Biochemist: The target is an ADF-H domain-containing protein from Euteleostomi, and the binder is a 69-residue minibinder.

Target sequence: MAMGSRPPPRSRVRQPLPPPPGTAAVTSAALPPGSRPRSFPSCRRSPRRAQTAEGAAAAAPRSAARPPRPADAMASGVQVADEVCRIFYDMKVRKCSTPEEIKKRKKAVIFCLSPDKKCIIVEEGKEILVGDVGVTVTDPFKHFVQMLPEKDCRYALYDASFETKESKKEELMFFLWAPEQAPLKSKMIYASSKDAIKKKFQGIKHECQANGPEDLNRACIAEKLGGSLVVAFEGSPV

Starting binder: QSFEEYIEIVRELYDELNEENREKYFENYIQLIYLLEQDINSEDKDERRLVRSIVREFIREMREELKRQ

Folding the sequences together gives this model.
Amino acid sequence: MAMGSRPPPRSRVRQPLPPPPGTAAVTSAALPPGSRPRSFPSCRRSPRRAQTAEGAAAAAPRSAARPPRPADAMASGVQVADEVCRIFYDMKVRKCSTPEEIKKRKKAVIFCLSPDKKCIIVEEGKEILVGDVGVTVTDPFKHFVQMLPEKDCRYALYDASFETKESKKEELMFFLWAPEQAPLKSKMIYASSKDAIKKKFQGIKHECQANGPEDLNRACIAEKLGGSLVVAFEGSPV
Amino acid sequence: QSFEEYIEIVRELYDELNEENREKYFENYIQLIYLLEQDINSEDKDERRLVRSIVREFIREMREELKRQ
């Protein structure tokens, strides 16, 4: 019966003047309060005009290095929906039970930004099921590529079937589709968020970043899957 | 243009923005610097090509913004 709701007060950032890049993003929000930073990165660098400042030469510390990136580098503000993570897990684990369950397993799935641009979600209607292959979908990789938009970015998972001389393999491939005609903000968000979504996809072995259809031909994919060891992709010789 | 040179150009253009435009472009600016620094030594041609495309578009947009302010 607790019906009391009082919005907490919020202090606001008052000035938009950015600190040097890479330092402002790491203040108190990303660091434990108890940690004592030895030194904040300093972008202070002067030309050799300091030939006149011998005492200032003692200040020639080499501490201009910045931390690699804040812990919130994924903080393009974009989160990954739970359904995306569940689909990845289901595709990777491959719980094989009945033929009917196998037919419903995803062969390919596409992810996109939510309309408010705060979340990576499953793009509805953009999938291929194992049961579609050889029935309604003759060339699953070609069909997958055709589902990618010409003027926007996407992430995707594709369960690649390929052969080496020693074995047949099925392994997940992660895709970043970032075509030249995509809007600048879309390209920035997808490029910046890639590492964060990849961290949700623990154990994935293959990645393809494509900037146009020329990056998605069978030879390019075979190279990423295993180079010269790959002799067939999706049932056809490479 | 090397990625080091792009970083310098992007920082200089951003520093010339007025206060309103610094707020408008701050997140894109930070993300772009991060991408440039992350990929500065990358040997992946597709990654570098994407980042180069992004930075060139950002620079054009900043130069247009500077003309308007």
């Amino acid at each position: 019966m607790a019906m009391g709701s009082r919005p907490p007060p919020r202090s606001r950032v008052r000035q938009p003047l950015p600190p040097p890049p890479g330092t402002a993003a790491v203040t108190s929000a990303a660091l434990p309060p108890g940690s004592r930073p030895r030194s904040f990165p300093s972008c202070r660098r002067s030309p050799r005009r300091a030939q006149t400042a011998e005492g200032a030469a003692a200040a020639a510390p080499r501490s201009a290095a910045r931390p690699p990136r804040p812990a919130d580098a994924m903080a393009s503000g974009v989160q990954v929906a739970d359904e995306v993570c569940r689909i990845f897990y289901d595709m990777k684990v491959r719980k094989c039970s009945t033929p009917e369950e196998i037919k419903k397993r995803k062969k390919a799935v596409i992810f996109c930004l939510s309309p408010d641009k705060k979340c990576i979600i499953v793009e509805e209607g953009k999938e291929i099921l194992v049961g579609d292959v050889g029935v309604t979908v003759t060339d699953p990789f070609k069909h997958f590529v055709q589902m990618l938009p010409e003027k926007d970015c996407r992430y995707a998972l594709y369960d690649a079937s390929f052969e080496t001389k020693e074995s047949k393999k099925e392994e997940l491939m992660f895709f970043l589709w970032a075509p030249e005609q995509a809007p600048l903000k879309s390209k920035m968000i997808y490029a910046s968020s890639k590492d964060a979504i990849k961290k949700k996809f623990q154990g994935i072995k293959h990645e393809c970043q494509a900037n146009g259809p020329e990056d998605l031909n069978r030879a390019c994919i075979a190279e990423k899957l295993g180079g010269s060891l790959v002799v067939a992709f999706e049932g056809s010789p490479v | 243009q090397s990625f080091e040179e792009y970083i310098e150009i992007v920082r200089e253009l951003y520093d010339e923005l007025n206060e309103e435009n610094r707020e408008k472009y701050f997140e894109n600016y930070i993300q772009l610097i991060y991408l440039l620094e992350q990929d500065i030594n990358s040997e992946d041609k597709d990654e570098r090509r994407l980042v180069r495309s992004i930075v060139r578009e950002f620079i054009r947009e900043m130069r247009e913004e500077l003309k308007r302010q």

Where do they meet?

Structural biologist: The binder's second and third helices lie against a helical stretch of the target, around L184 to D195, and its neighbouring strands and loops. All structures and binding effects here are computed predictions, not measurements. Each trial is compared with the parent, the best design so far.

Biochemist: What does Q31L do, in the binder's second helix?

Structural biologist: It ranks better and becomes the parent. Glutamine rests against target S76 and S192, hydrogen bonding to the latter. With the binder shifted, leucine meets target P21, S76 and M188. The nonpolar contact probably outweighs the lost hydrogen bond.

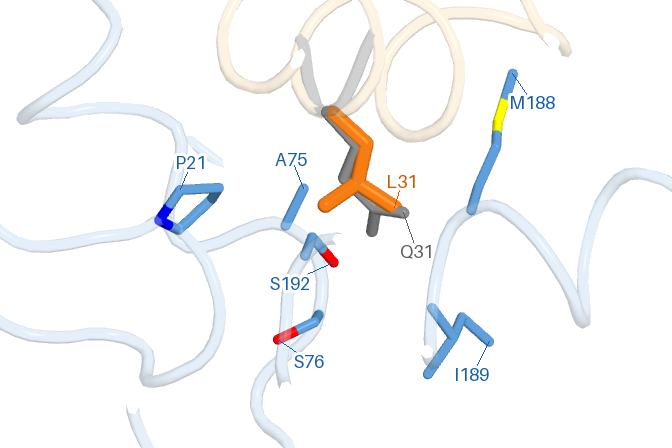
Q31L, old side chain gray and new orange, with target residues including S76, M188 and S192 in blue. Dashes in these pictures mark polar contacts in a single prediction; some don't hold up in repeat predictions, and the text doesn't count them.

Biochemist: And L32E, next door?

Structural biologist: Predicted binding is reduced, so leucine stays. Both side chains contact target M188, though the binder sits differently. A charged carboxylate is likely a poor partner for methionine's greasy surface.

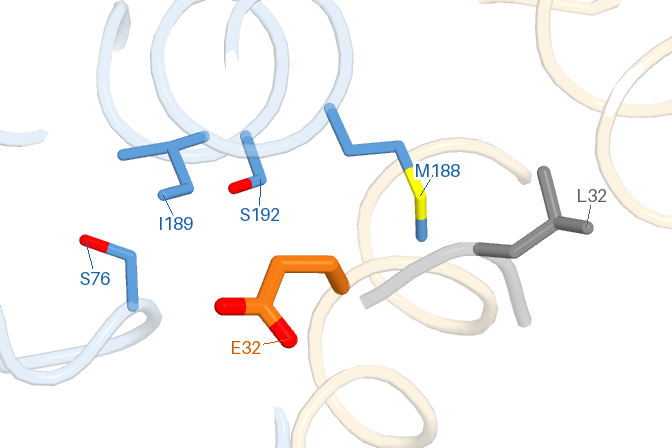
L32E with target S76, M188, I189 and S192.

Biochemist: What about Y29W, in the same helix?

Structural biologist: It is predicted to be neutral and isn't kept. Tyrosine has no consistent target partner, and tryptophan only grazes target P67 as the binder shifts.

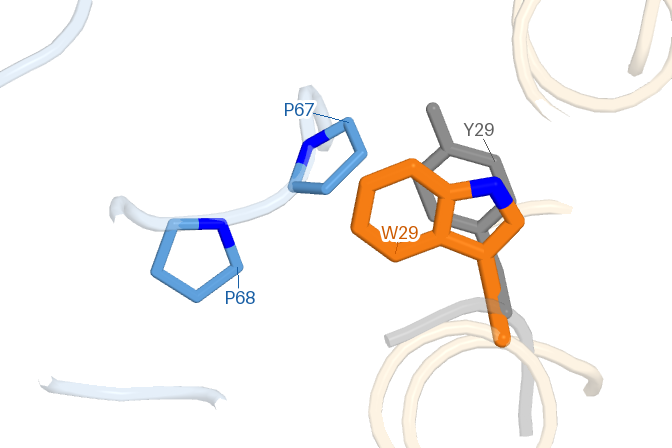
Y29W with target P67 and P68.

Biochemist: How does E27Q fare?

Structural biologist: It ranks about level, so the parent stands. This second-helix glutamate makes no lasting contact, while glutamine just brushes target K185 in a different binding arrangement.

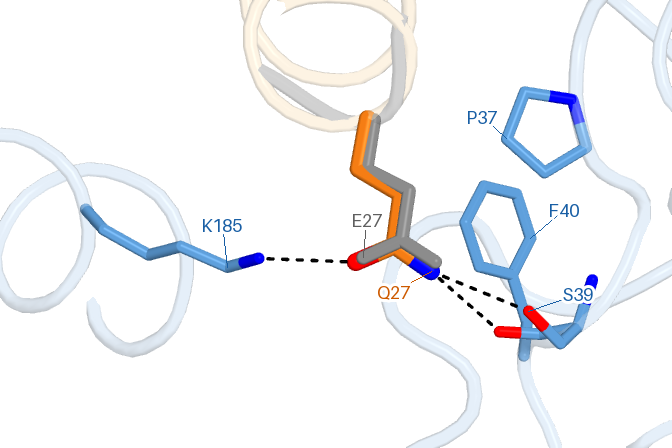
E27Q with target P37, S39, F40 and K185.

Biochemist: In the third helix, what happens with L50D?

Structural biologist: The change is predicted to be damaging and is dropped. Leucine lies against target A178 and Q209, whereas aspartate hydrogen bonds to target N211. The binder moves, bringing its L31 onto target M74 and its D44 near target E207. Lost nonpolar packing and repulsion between those acids may both contribute.

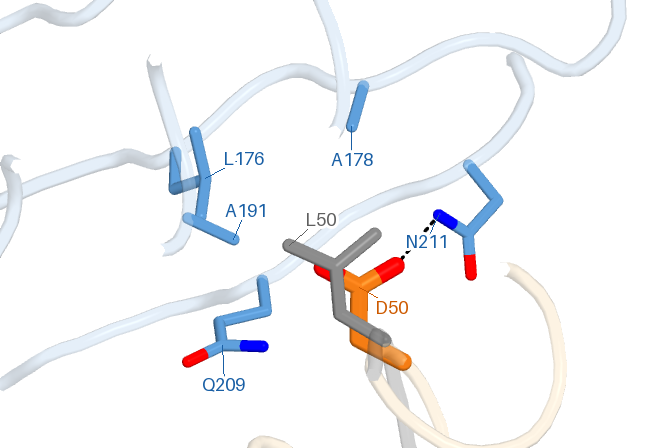
L50D with target residues including A178, Q209 and N211.

Biochemist: And I54Y, a turn further along?

Structural biologist: It ranks worse, so isoleucine remains. Either residue contacts target L184, K187 and M188, so the partners alone don't explain it. The binder docks differently, perhaps to accommodate the larger ring.

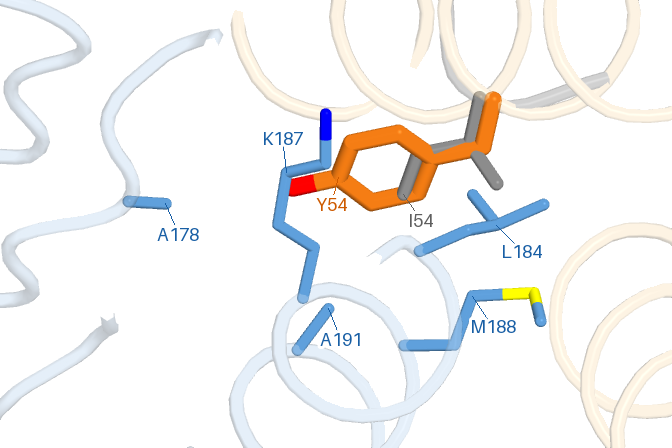
I54Y with target residues including L184, K187 and M188.

Biochemist: What does the charge reversal E23K do?

Structural biologist: Predicted binding is essentially unchanged, and the parent stays. The binder's placement moves, but neither side chain at this second-helix position engages the target consistently.

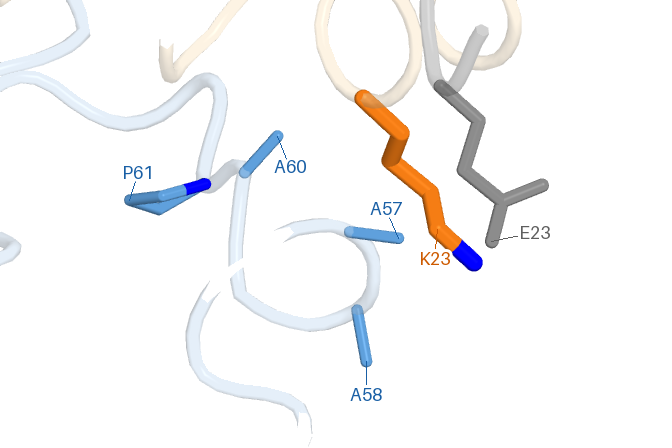
E23K with target A57, A58, A60 and P61.

Biochemist: How about adding a hydroxyl with F26Y?

Structural biologist: That is predicted to be tolerated, without gain, and isn't adopted. The second-helix ring trades target A60 for A59 as the binder repositions, a chemically similar contact.

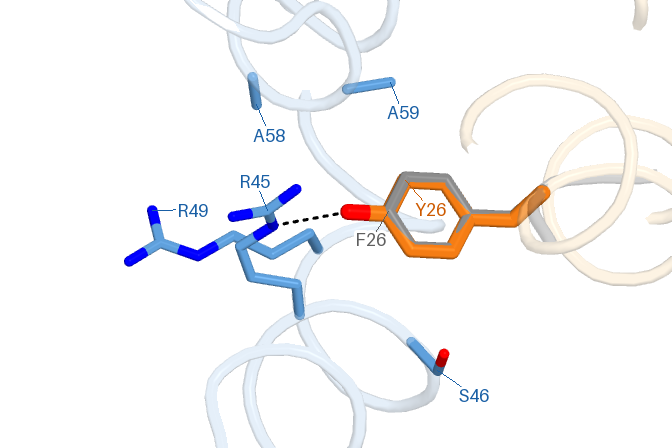
F26Y with target residues including A58 and A59.

Biochemist: What follows from E47G, in the third helix?

Structural biologist: It ranks much like the parent, which is retained. Glutamate forms a salt bridge with target K194, while glycine scarcely reaches target Q209 in an altered pose. That bridge appears dispensable.

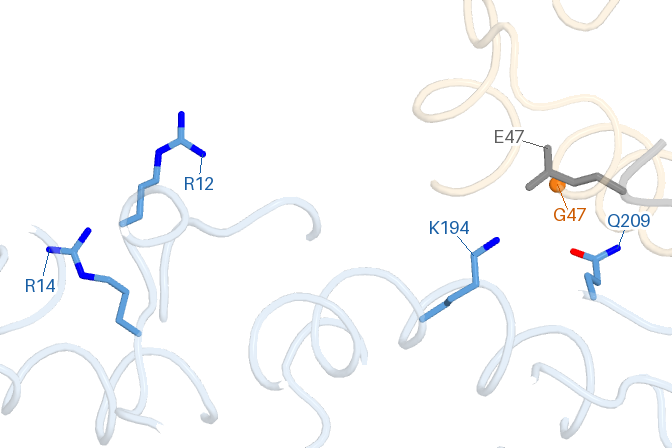
E47G with target R12, R14, K194 and Q209.

Biochemist: And R49K, in that same helix?

Structural biologist: The prediction is neutral, so arginine stays. It hydrogen bonds to target N211 and forms a salt bridge with target D215; lysine, with the binder displaced, merely skims N211. The contacts don't explain why that loss is tolerated.

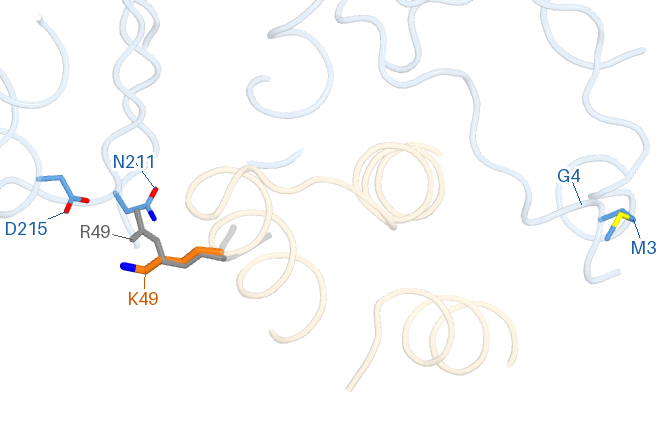
R49K with target M3, G4, N211 and D215.

Biochemist: Back in the second helix, what about L35Y?

Structural biologist: It ranks far worse and is discarded. Leucine nestles against target M188, A191 and S192. Tyrosine keeps only A191, and the binder adopts another pose. The ring is probably too bulky for this close approach to the target helix.

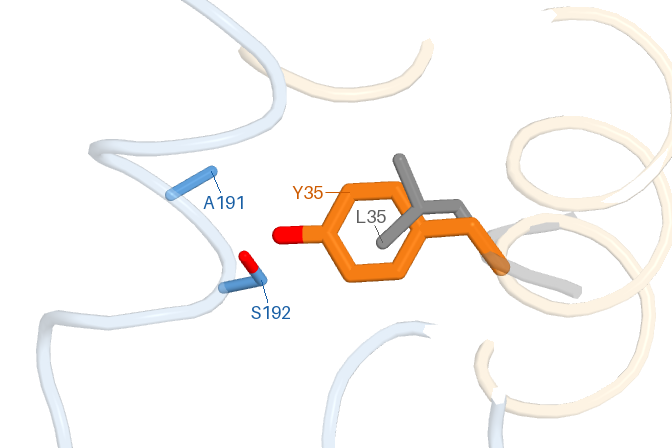
L35Y with target A191 and S192.

Biochemist: What does N28E do in that helix?

Structural biologist: Predicted binding is improved, making this the new parent. Asparagine leans on target M188; glutamate keeps that contact and adds target K185 as the binder shifts. Its longer reach and negative charge plausibly suit the lysine, although the modelled contact is packing rather than a salt bridge.

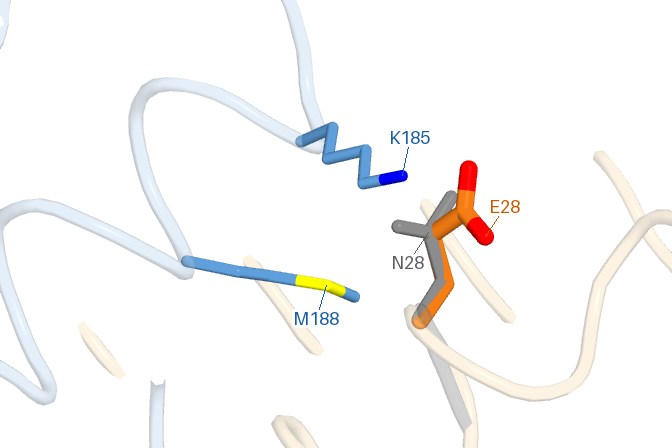
N28E with target K185 and M188.

Biochemist: How does E37H compare with that parent?

Structural biologist: It ranks about the same and isn't carried forward. Despite some binder movement, neither residue finds a regular target partner from this spot in the second helix.

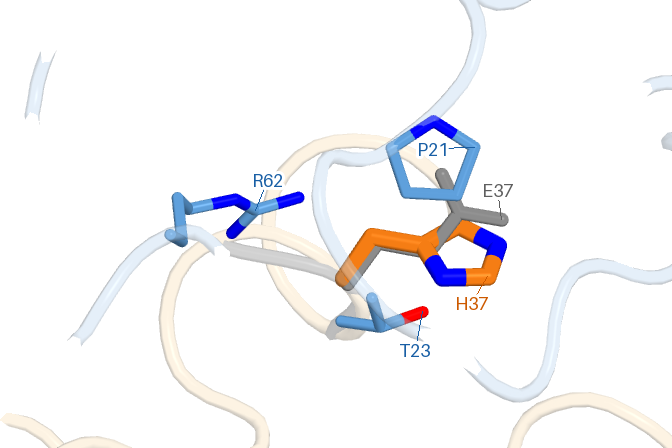
E37H with target P21, T23 and R62.

Biochemist: And D15M, in the first helix?

Structural biologist: It leaves predicted binding about unchanged, so the parent holds. The binder settles differently, but methionine, like aspartate, forms no persistent contact with the target.

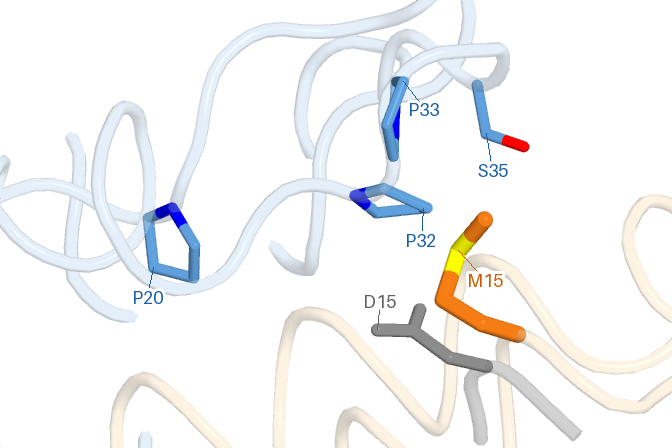
D15M with target P20, P32, P33 and S35.

Biochemist: What does F26Y do now that the parent carries E28?

Structural biologist: Again it is predicted to be neutral, and phenylalanine stays. Here phenylalanine touches the target's own L31, while tyrosine meets target T27 after a shift. The ring's partners vary between models, suggesting it has no well-defined pocket.

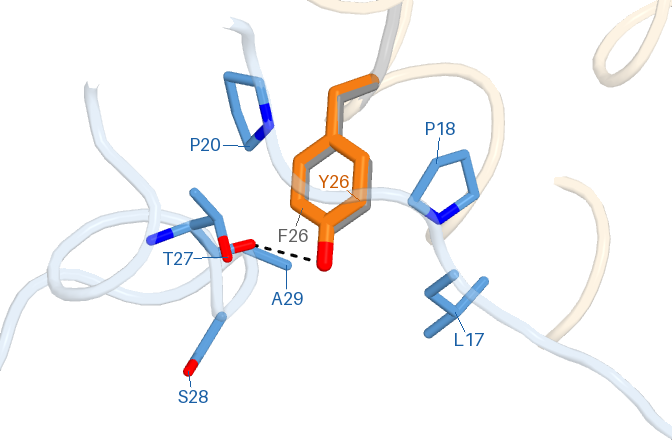
F26Y with target residues including T27, S28 and A29.

Biochemist: Which design ranks best overall?

Structural biologist: The one carrying Q31L and N28E. It ranks far better than the start, and its interface is predicted with confidence.

Its sequence: QSFEEYIEIVRELYDELNEENREKYFEEYILLIYLLEQDINSEDKDERRLVRSIVREFIREMREELKRQ

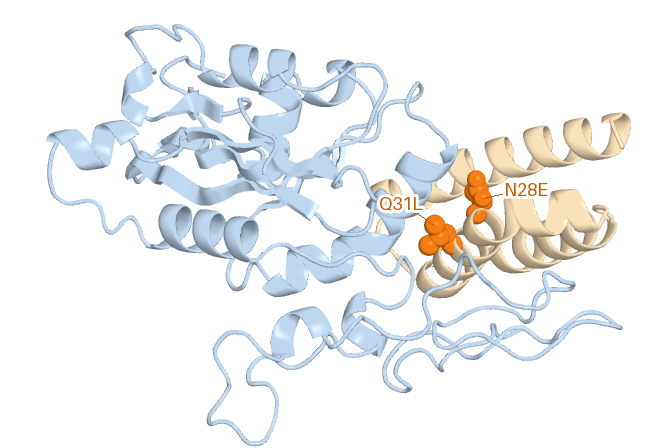
The final complex, target pale blue and binder pale orange, with the side chains changed by Q31L and N28E as orange spheres.

Biochemist: So what does this target want from a binder?

Structural biologist: The predictions favor a nonpolar face centred on target M188. Binder L31, L32, L35, I54 and F58 all contact that methionine, with I54 and F58 also covering target L184. Binder L50 extends the face toward target A178 and Q209. Among the residues compared, leucine is preferred at binder positions 31, 32, 35 and 50, and isoleucine at 54.

Around that core, they favor glutamate over asparagine at binder position 28, beside target K185. The final model also has salt bridges from binder E27, E57, D46 and R49 to target K185, K187, K224 and D215, respectively. No trial shows these to be essential, and lysine serves about as well at 49.

The changes to avoid are acids at binder positions 32 and 50, and tyrosine at 54 or especially 35. The substitutions tried at 15, 23, 26, 29, 37 and 47 make little predicted difference, so the priority is closely fitting aliphatic side chains at the centre, with compatible charge at the rim.